Engineer: The target is the LOB domain of Arabidopsis thaliana LOB domain-containing protein 22.

Target sequence: QACAACKYQRRKCAPDCLLAPYFPHDRHRQFLNAHKLFGVSNITKIIKSLTPPEKDAAMHTIMFQSDARANDPVDGCYGIIKKLQYQIEYTRNELEIVLQQL

Starting minibinder: GLSPGGRRELEREERKRELKARARELMEKAEELAREQREAIKQWRADQRELKKFGIDLGKYMPGWKEKNKEIAKMEKQLEELDKFLEEAKKIVQ

Predicted starting complex, target first:
């Protein structure tokens, strides 16, 4: 069964496909996220020369960043940090009000 | 029963106890959020280092990268200020 990357590119998925371990046939959305942010050709160039553990590390990070961008098109992973900043500011302000009433 | 003065004092103490309980709840929430933000910032920097090691400059793909890193440094300082604020709050709520 062709991986999501080869299926999208409309090409035959060889047994030694670099991307198949990371984008199996049922992870089309995850592949599109990575393709949209980084580009499949750039990803391939980068991981082609990496050792297997380096490939896993690079791809884990690539997939995390691209999925975060799909979830927050404006800020991506920064949006996670920014949301927490707003929650902290809100909680601190509420605490300050409560302490002033003591 | 309690006199009017005794009842007013009891009600003030009950309100004070409720405010302290609310403050403790908010302090625990703030501590949890701060831990989560520290972990998220750590991950942000680790991901940048990881991708750069393999030839990917994440700044090329993320608008406002320099400004976002500057804001993150400011957030880290604000977390230090939050720690100090929470330590003072502990003294108030005992």
């Amino acid at each position: 069964q062709a991986c999501a990357a080869c299926k999208y590119q409309r090409r035959k998925c060889a047994p030694d496909c670099l991307l198949a371990p990371y984008f199996p046939h049922d992870r089309h959305r995850q592949f599109l996220n990575a393709h949209k942010l980084f580009g499949v050709s750039n990803i391939t160039k980068i991981i082609k020369s990496l050792t297997p553990p380096e490939k896993d590390a690079a791809m884990h990070t690539i997939m995390f960043q691209s999925d975060a961008r799909a979830n927050d098109p404006v800020d991506g992973c920064y949006g996670i940090i920014k949301k927490l900043q707003y929650q902290i500011e809100y909680t601190r302000n509420e605490l300050e009000i409560v302490l002033q009433q003591l | 029963g309690l006199s009017p003065g005794g009842r007013r004092e009891l009600e003030r103490e009950e309100r004070k106890r409720e405010l302290k309980a609310r403050a403790r709840e908010l302090m625990e929430k703030a501590e949890e959020l701060a831990r989560e933000q520290r972990e998220a910032i750590k991950q942000w920097r680790a991901d940048q280092r990881e991708l750069k090691k393999f030839g990917i400059d994440l700044g090329k793909y993320m608008p406002g990268w320099k400004e976002k890193n500057k804001e993150i440094a400011k957030m880290e300082k604000q977390l230090e200020e939050l720690d100090k604020f929470l330590e003072e709050a502990k003294k108030i709520v005992q």

Analyst: Every structure and effect on binding described here comes from computation rather than experiment.

Engineer: What do D47L and K53R do in the binder's first helix?

Analyst: They are predicted to improve binding, and both enter the working design. Leucine gives up aspartate's hydrogen bond to target Q65 but packs against F38, T61 and Q65, plausibly suiting this partly nonpolar patch better than a charge. Binder R53 only grazes the target, though the mutations' effects are not separated.

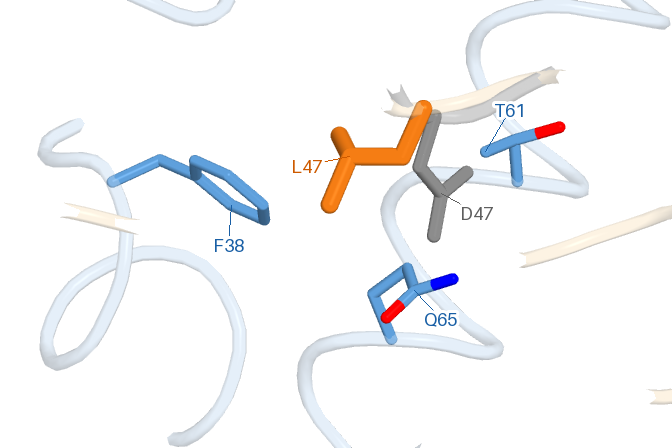
D47L beside target F38, T61 and Q65, with the old side chain gray, the new one orange and target residues blue. Throughout, dashed lines are the polar contacts of just the one model drawn; only those that persist from model to model count as bonds in the text.

Engineer: And Y61F in the loop, with K68R in the second helix?

Analyst: That scores above the working design, so both are kept. Phenylalanine retains contact with target L37 and F38 while losing tyrosine's hydrogen bond to N42. Arginine, like lysine, pairs with target D75 and rests on Y78. These contacts don't explain the gain.

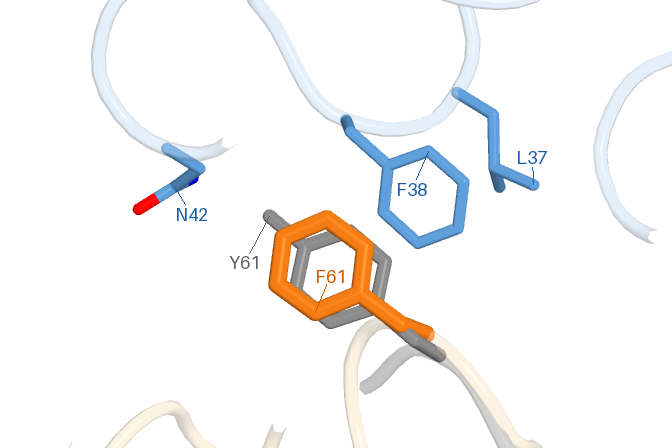
Y61F near target L37, F38 and N42.

Engineer: How about Q43F, I56L and Q78K?

Analyst: This is expected to be a slightly stronger binder, and all three carry forward. In the first helix, phenylalanine replaces hydrogen bonds to target H60 and T61 with packing. In the second, lysine trades a hydrogen bond to target Q85 for a salt bridge with E89. Either could help, while the loop's L56 keeps isoleucine's partners.

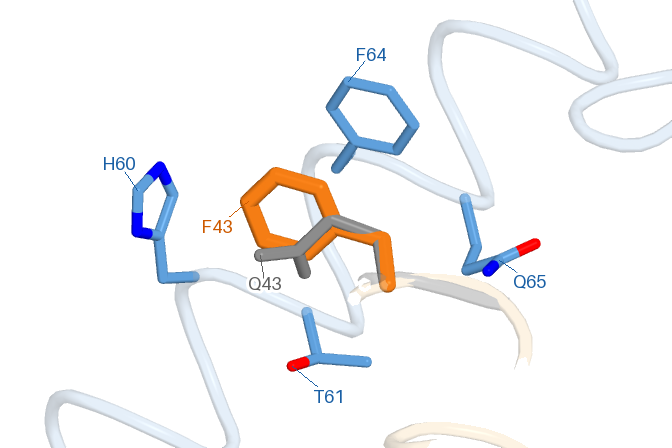
Q43F with target H60, T61, F64 and Q65.

Engineer: What about enlarging helical alanines with A23M, A34F and A89V?

Analyst: Predicted binding hardly changes, so the alanines stay. Methionine reaches target V98, L99 and L102, valine meets L95, and phenylalanine merely brushes I88. The added nonpolar contact brings no net benefit.

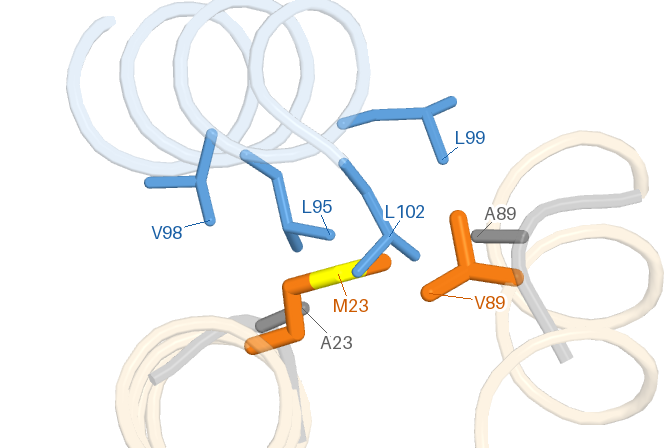
A23M and A89V beside target L95, V98, L99 and L102.

Engineer: How does the trial with F43T and F85W fare?

Analyst: It scores level with the working design, which stands. Threonine loses target H60 but still contacts T61, F64 and Q65. Tryptophan covers the same target residues as binder F85, so its larger ring finds no new partner.

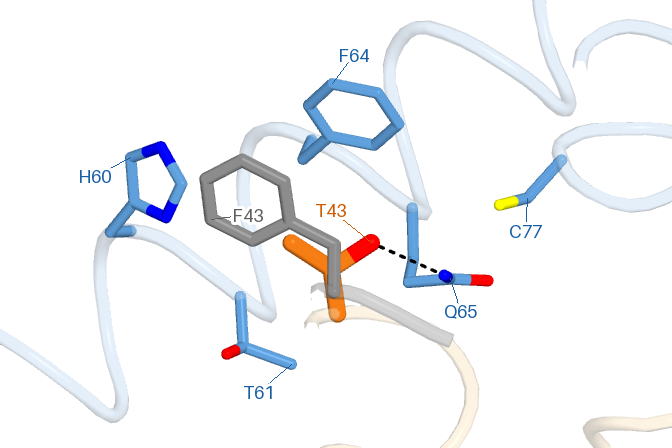
F43T among target H60, T61, F64 and Q65.

Engineer: And E36W with K78S?

Analyst: Binding is expected to be similar, and neither is adopted. Tryptophan lies against target L84 as glutamate does. Serine swaps the salt bridge with target E89 for a hydrogen bond to Q85, suggesting that bridge is dispensable.

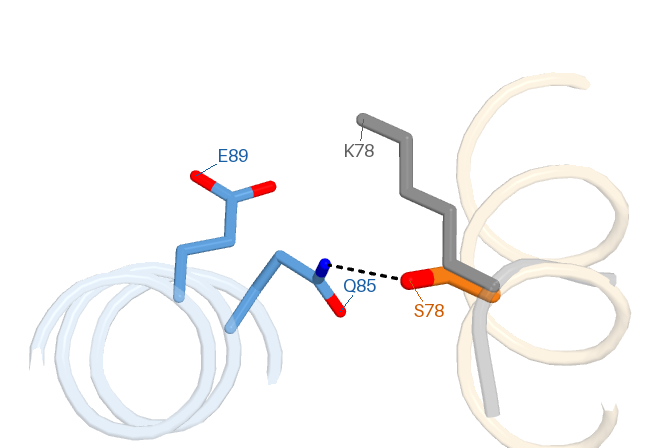
K78S near target Q85 and E89.

Engineer: What happens on reverting two positions, with F61Y and R68K?

Analyst: The design scores about the same, so binder F61 and R68 remain. Tyrosine regains its hydrogen bond to target N42 and lysine holds D75, while binder L56 loses its packing. The pair's earlier advantage may depend on the surrounding sequence.

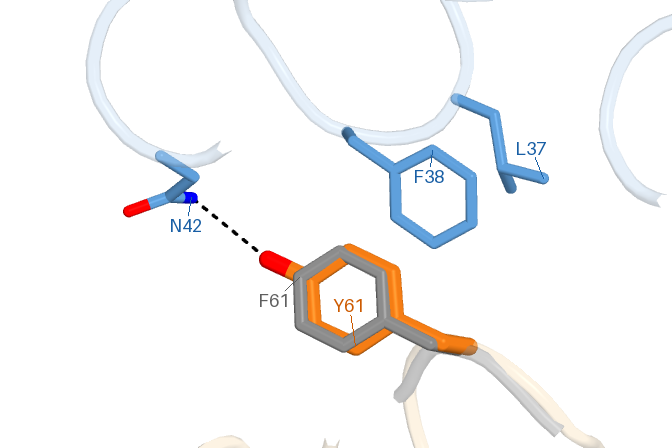
F61Y beside target L37, F38 and N42.

Engineer: What about the more polar F43H and L47T?

Analyst: They leave predicted binding essentially unchanged and are set aside. Histidine keeps a ring against target H60, T61 and F64 and hydrogen-bonds to T61. Threonine retains target F38 and hydrogen-bonds to Q65. This patch seems to accept polar side chains that also pack.

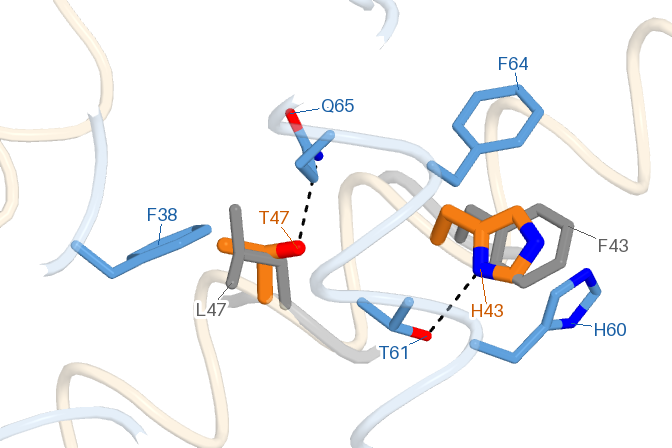
F43H and L47T with target F38, H60, T61, F64 and Q65.

Engineer: And A30L, L47G and E50L along the first helix?

Analyst: The result is roughly a tie, and the working design stays. Binder L30 gains target I88, T91, R92 and L95, and binder L50 gains target I46, A58 and I62. Glycine loses target F38 and tends to destabilize helices, so gains and losses may cancel.

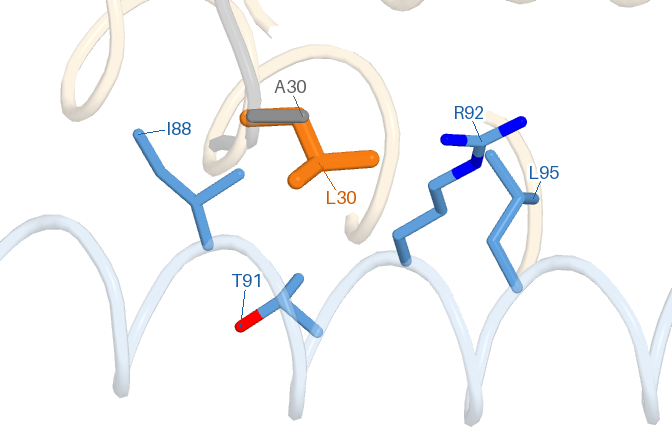
A30L among target I88, T91, R92 and L95.

Engineer: What do L26I and Q37L do?

Analyst: No clear change in binding is predicted, so neither is kept. Isoleucine adds target V98. Leucine preserves glutamine's packing but cannot hydrogen-bond to target Q85 or the I81 backbone, suggesting packing can suffice there.

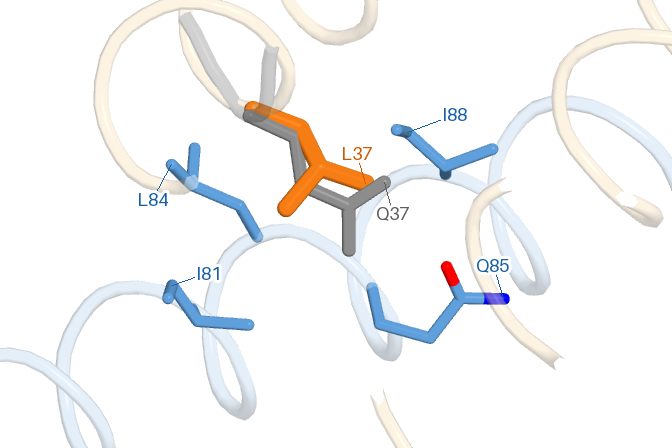
Q37L beside target I81, L84, Q85 and I88.

Engineer: How about L26Y, F43I and F54Y?

Analyst: They score on a par with the working design and are left out. Binder Y26 adds target V98, while binder I43 loses target H60 and Q65. Binder Y54 lets go of target K45 but hydrogen-bonds to the I46 backbone. These positions appear to accommodate different shapes.

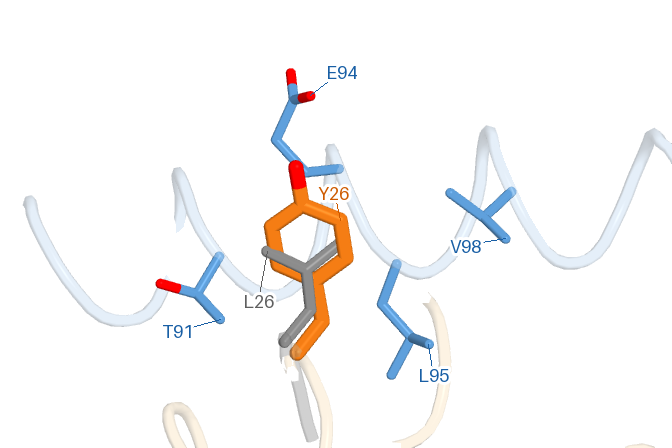
L26Y near target T91, E94, L95 and V98.

Engineer: And K29Y with R68I?

Analyst: Expected binding is about the same, and neither carries forward. Tyrosine sits on target T91 as lysine does. Isoleucine keeps target Y78 but loses the D75 salt bridge, which seems nonessential in this combination.

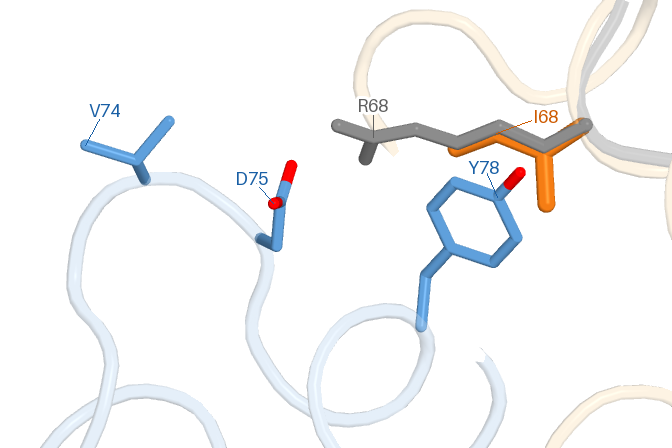
R68I with target V74, D75 and Y78.

Engineer: What of R15Y and A34W in the first helix?

Analyst: This trial scores much like the working design, which is retained. Tyrosine loses arginine's hydrogen bond to target Q101 and finds no lasting partner. Tryptophan, like alanine, only skims target I88. Both positions look peripheral.

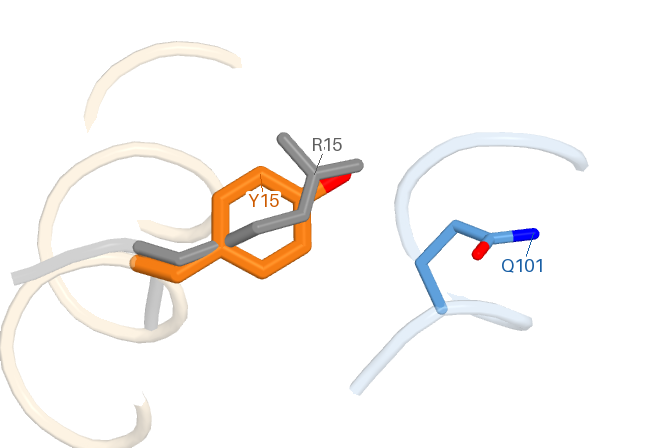
R15Y and target Q101.

Engineer: And L19T with L26W?

Analyst: Predicted binding holds steady, so the leucines stay. Threonine keeps target V98 and L102 but loses Q101. Tryptophan meets the same target T91, E94 and L95 as leucine, apparently fitting without adding much.

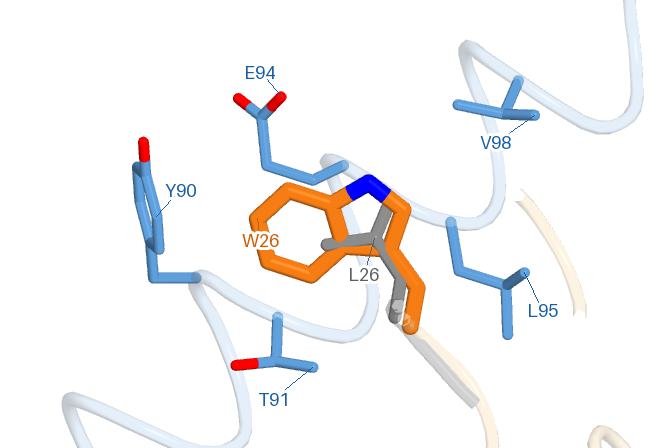
L26W beside target Y90, T91, E94, L95 and V98.

Engineer: What follows from L26I, L33Q and F43K?

Analyst: They are predicted to impair binding and are dropped. Isoleucine keeps leucine's partners and is tolerated in an earlier trial. Glutamine hydrogen-bonds to target T91 but puts a polar group by I88, while lysine loses H60 and T61. Polarity or charge at these packing sites may be the cost, but no mutation is isolated.

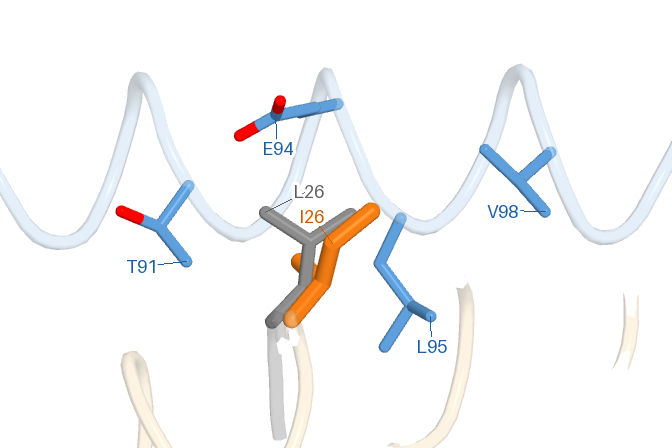
L26I near target T91, E94, L95 and V98.

Engineer: How about F61W, R68F and E71L?

Analyst: That scores far below the working design and is discarded. Tryptophan keeps target F38 but loses L37 and the backbone hydrogen bond to R69. Phenylalanine cannot pair with target D75, and leucine scarcely reaches Y78, where glutamate packs. Binder A40 and I41 also lose target I81, so the disturbance may spread across both helices.

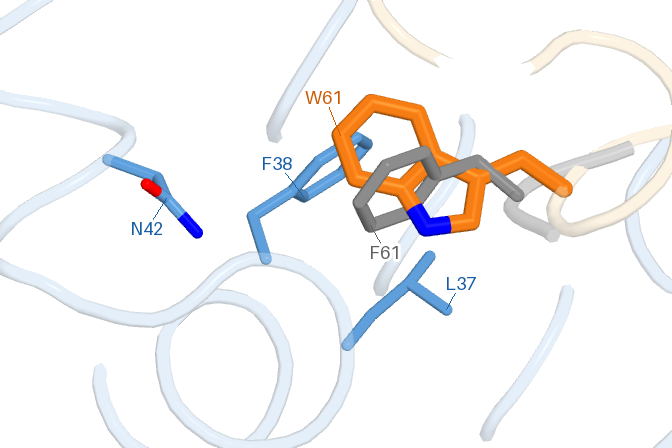
F61W with target L37, F38 and N42.

Engineer: And F43V with F54D?

Analyst: Comparable binding is expected, and the working design stands. Valine loses target H60 and Q65 but holds T61 and F64. Aspartate preserves the contacts with target K45 and I46, so binder position 54 seems not to need a ring.

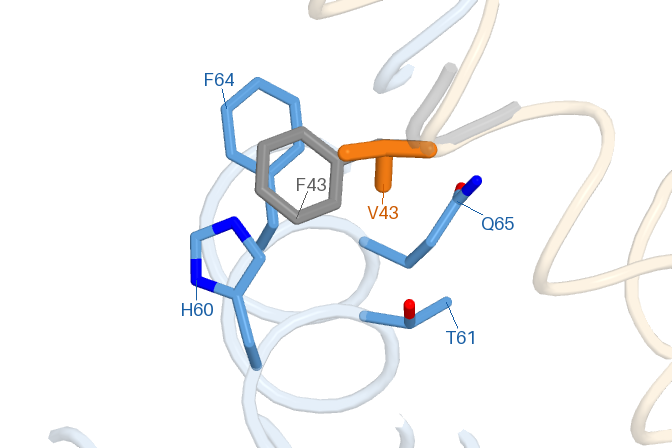
F43V beside target H60, T61, F64 and Q65.

Engineer: What about R68I with E71L?

Analyst: This is expected to be a weaker binder and is not kept. Isoleucine loses the bridge to target D75, and leucine largely leaves Y78. Since R68I is tolerated alongside K29Y, the likely cause is E71L or the removal of both charges together.

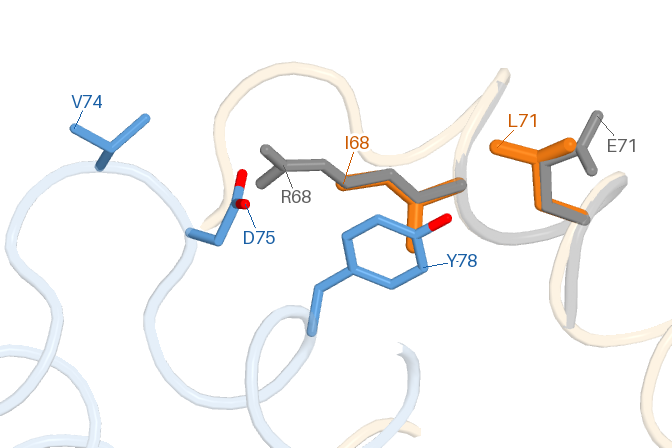
R68I and E71L near target V74, D75 and Y78.

Engineer: Which design is best overall?

Analyst: The one carrying Q43F, D47L, K53R, I56L, Y61F, K68R and Q78K. It scores far above the start, with a confidently predicted interface.

Final sequence: GLSPGGRRELEREERKRELKARARELMEKAEELAREQREAIKFWRALQRELKRFGLDLGKFMPGWKERNKEIAKMEKKLEELDKFLEEAKKIVQ

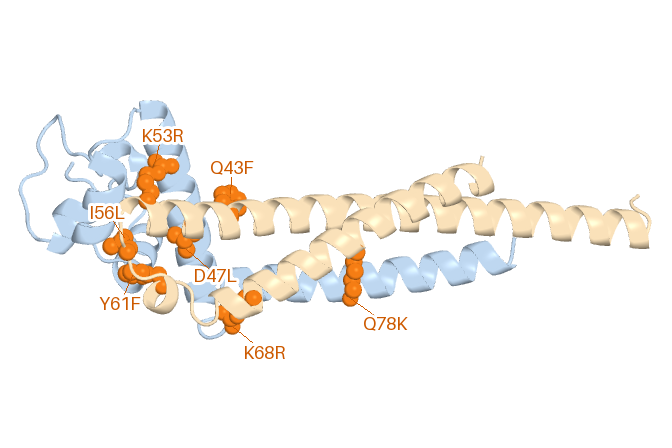
The final complex, with the target pale blue, the binder pale orange and side chains that differ from the start as orange spheres.

Engineer: What does this target want from a binder?

Analyst: The predictions favor a long, largely nonpolar face. Binder L19, L26, L33, I41, W44, I72, M75 and F85 line the target from C77 to L102, and extra bulk along this stretch brings no clear gain. At binder positions 43 and 47, they favor uncharged side chains that pack around target F38, T61, F64 and Q65. Phenylalanine and leucine serve, with several alternatives scoring similarly.

They also favor phenylalanine or tyrosine at binder position 61, against target L37 and F38, and arginine or lysine at 68 together with E71, by target D75 and Y78. The changes to avoid, each judged only in combination, are L33Q with F43K, and making both 68 and 71 hydrophobic, especially with phenylalanine at 68 and tryptophan at 61.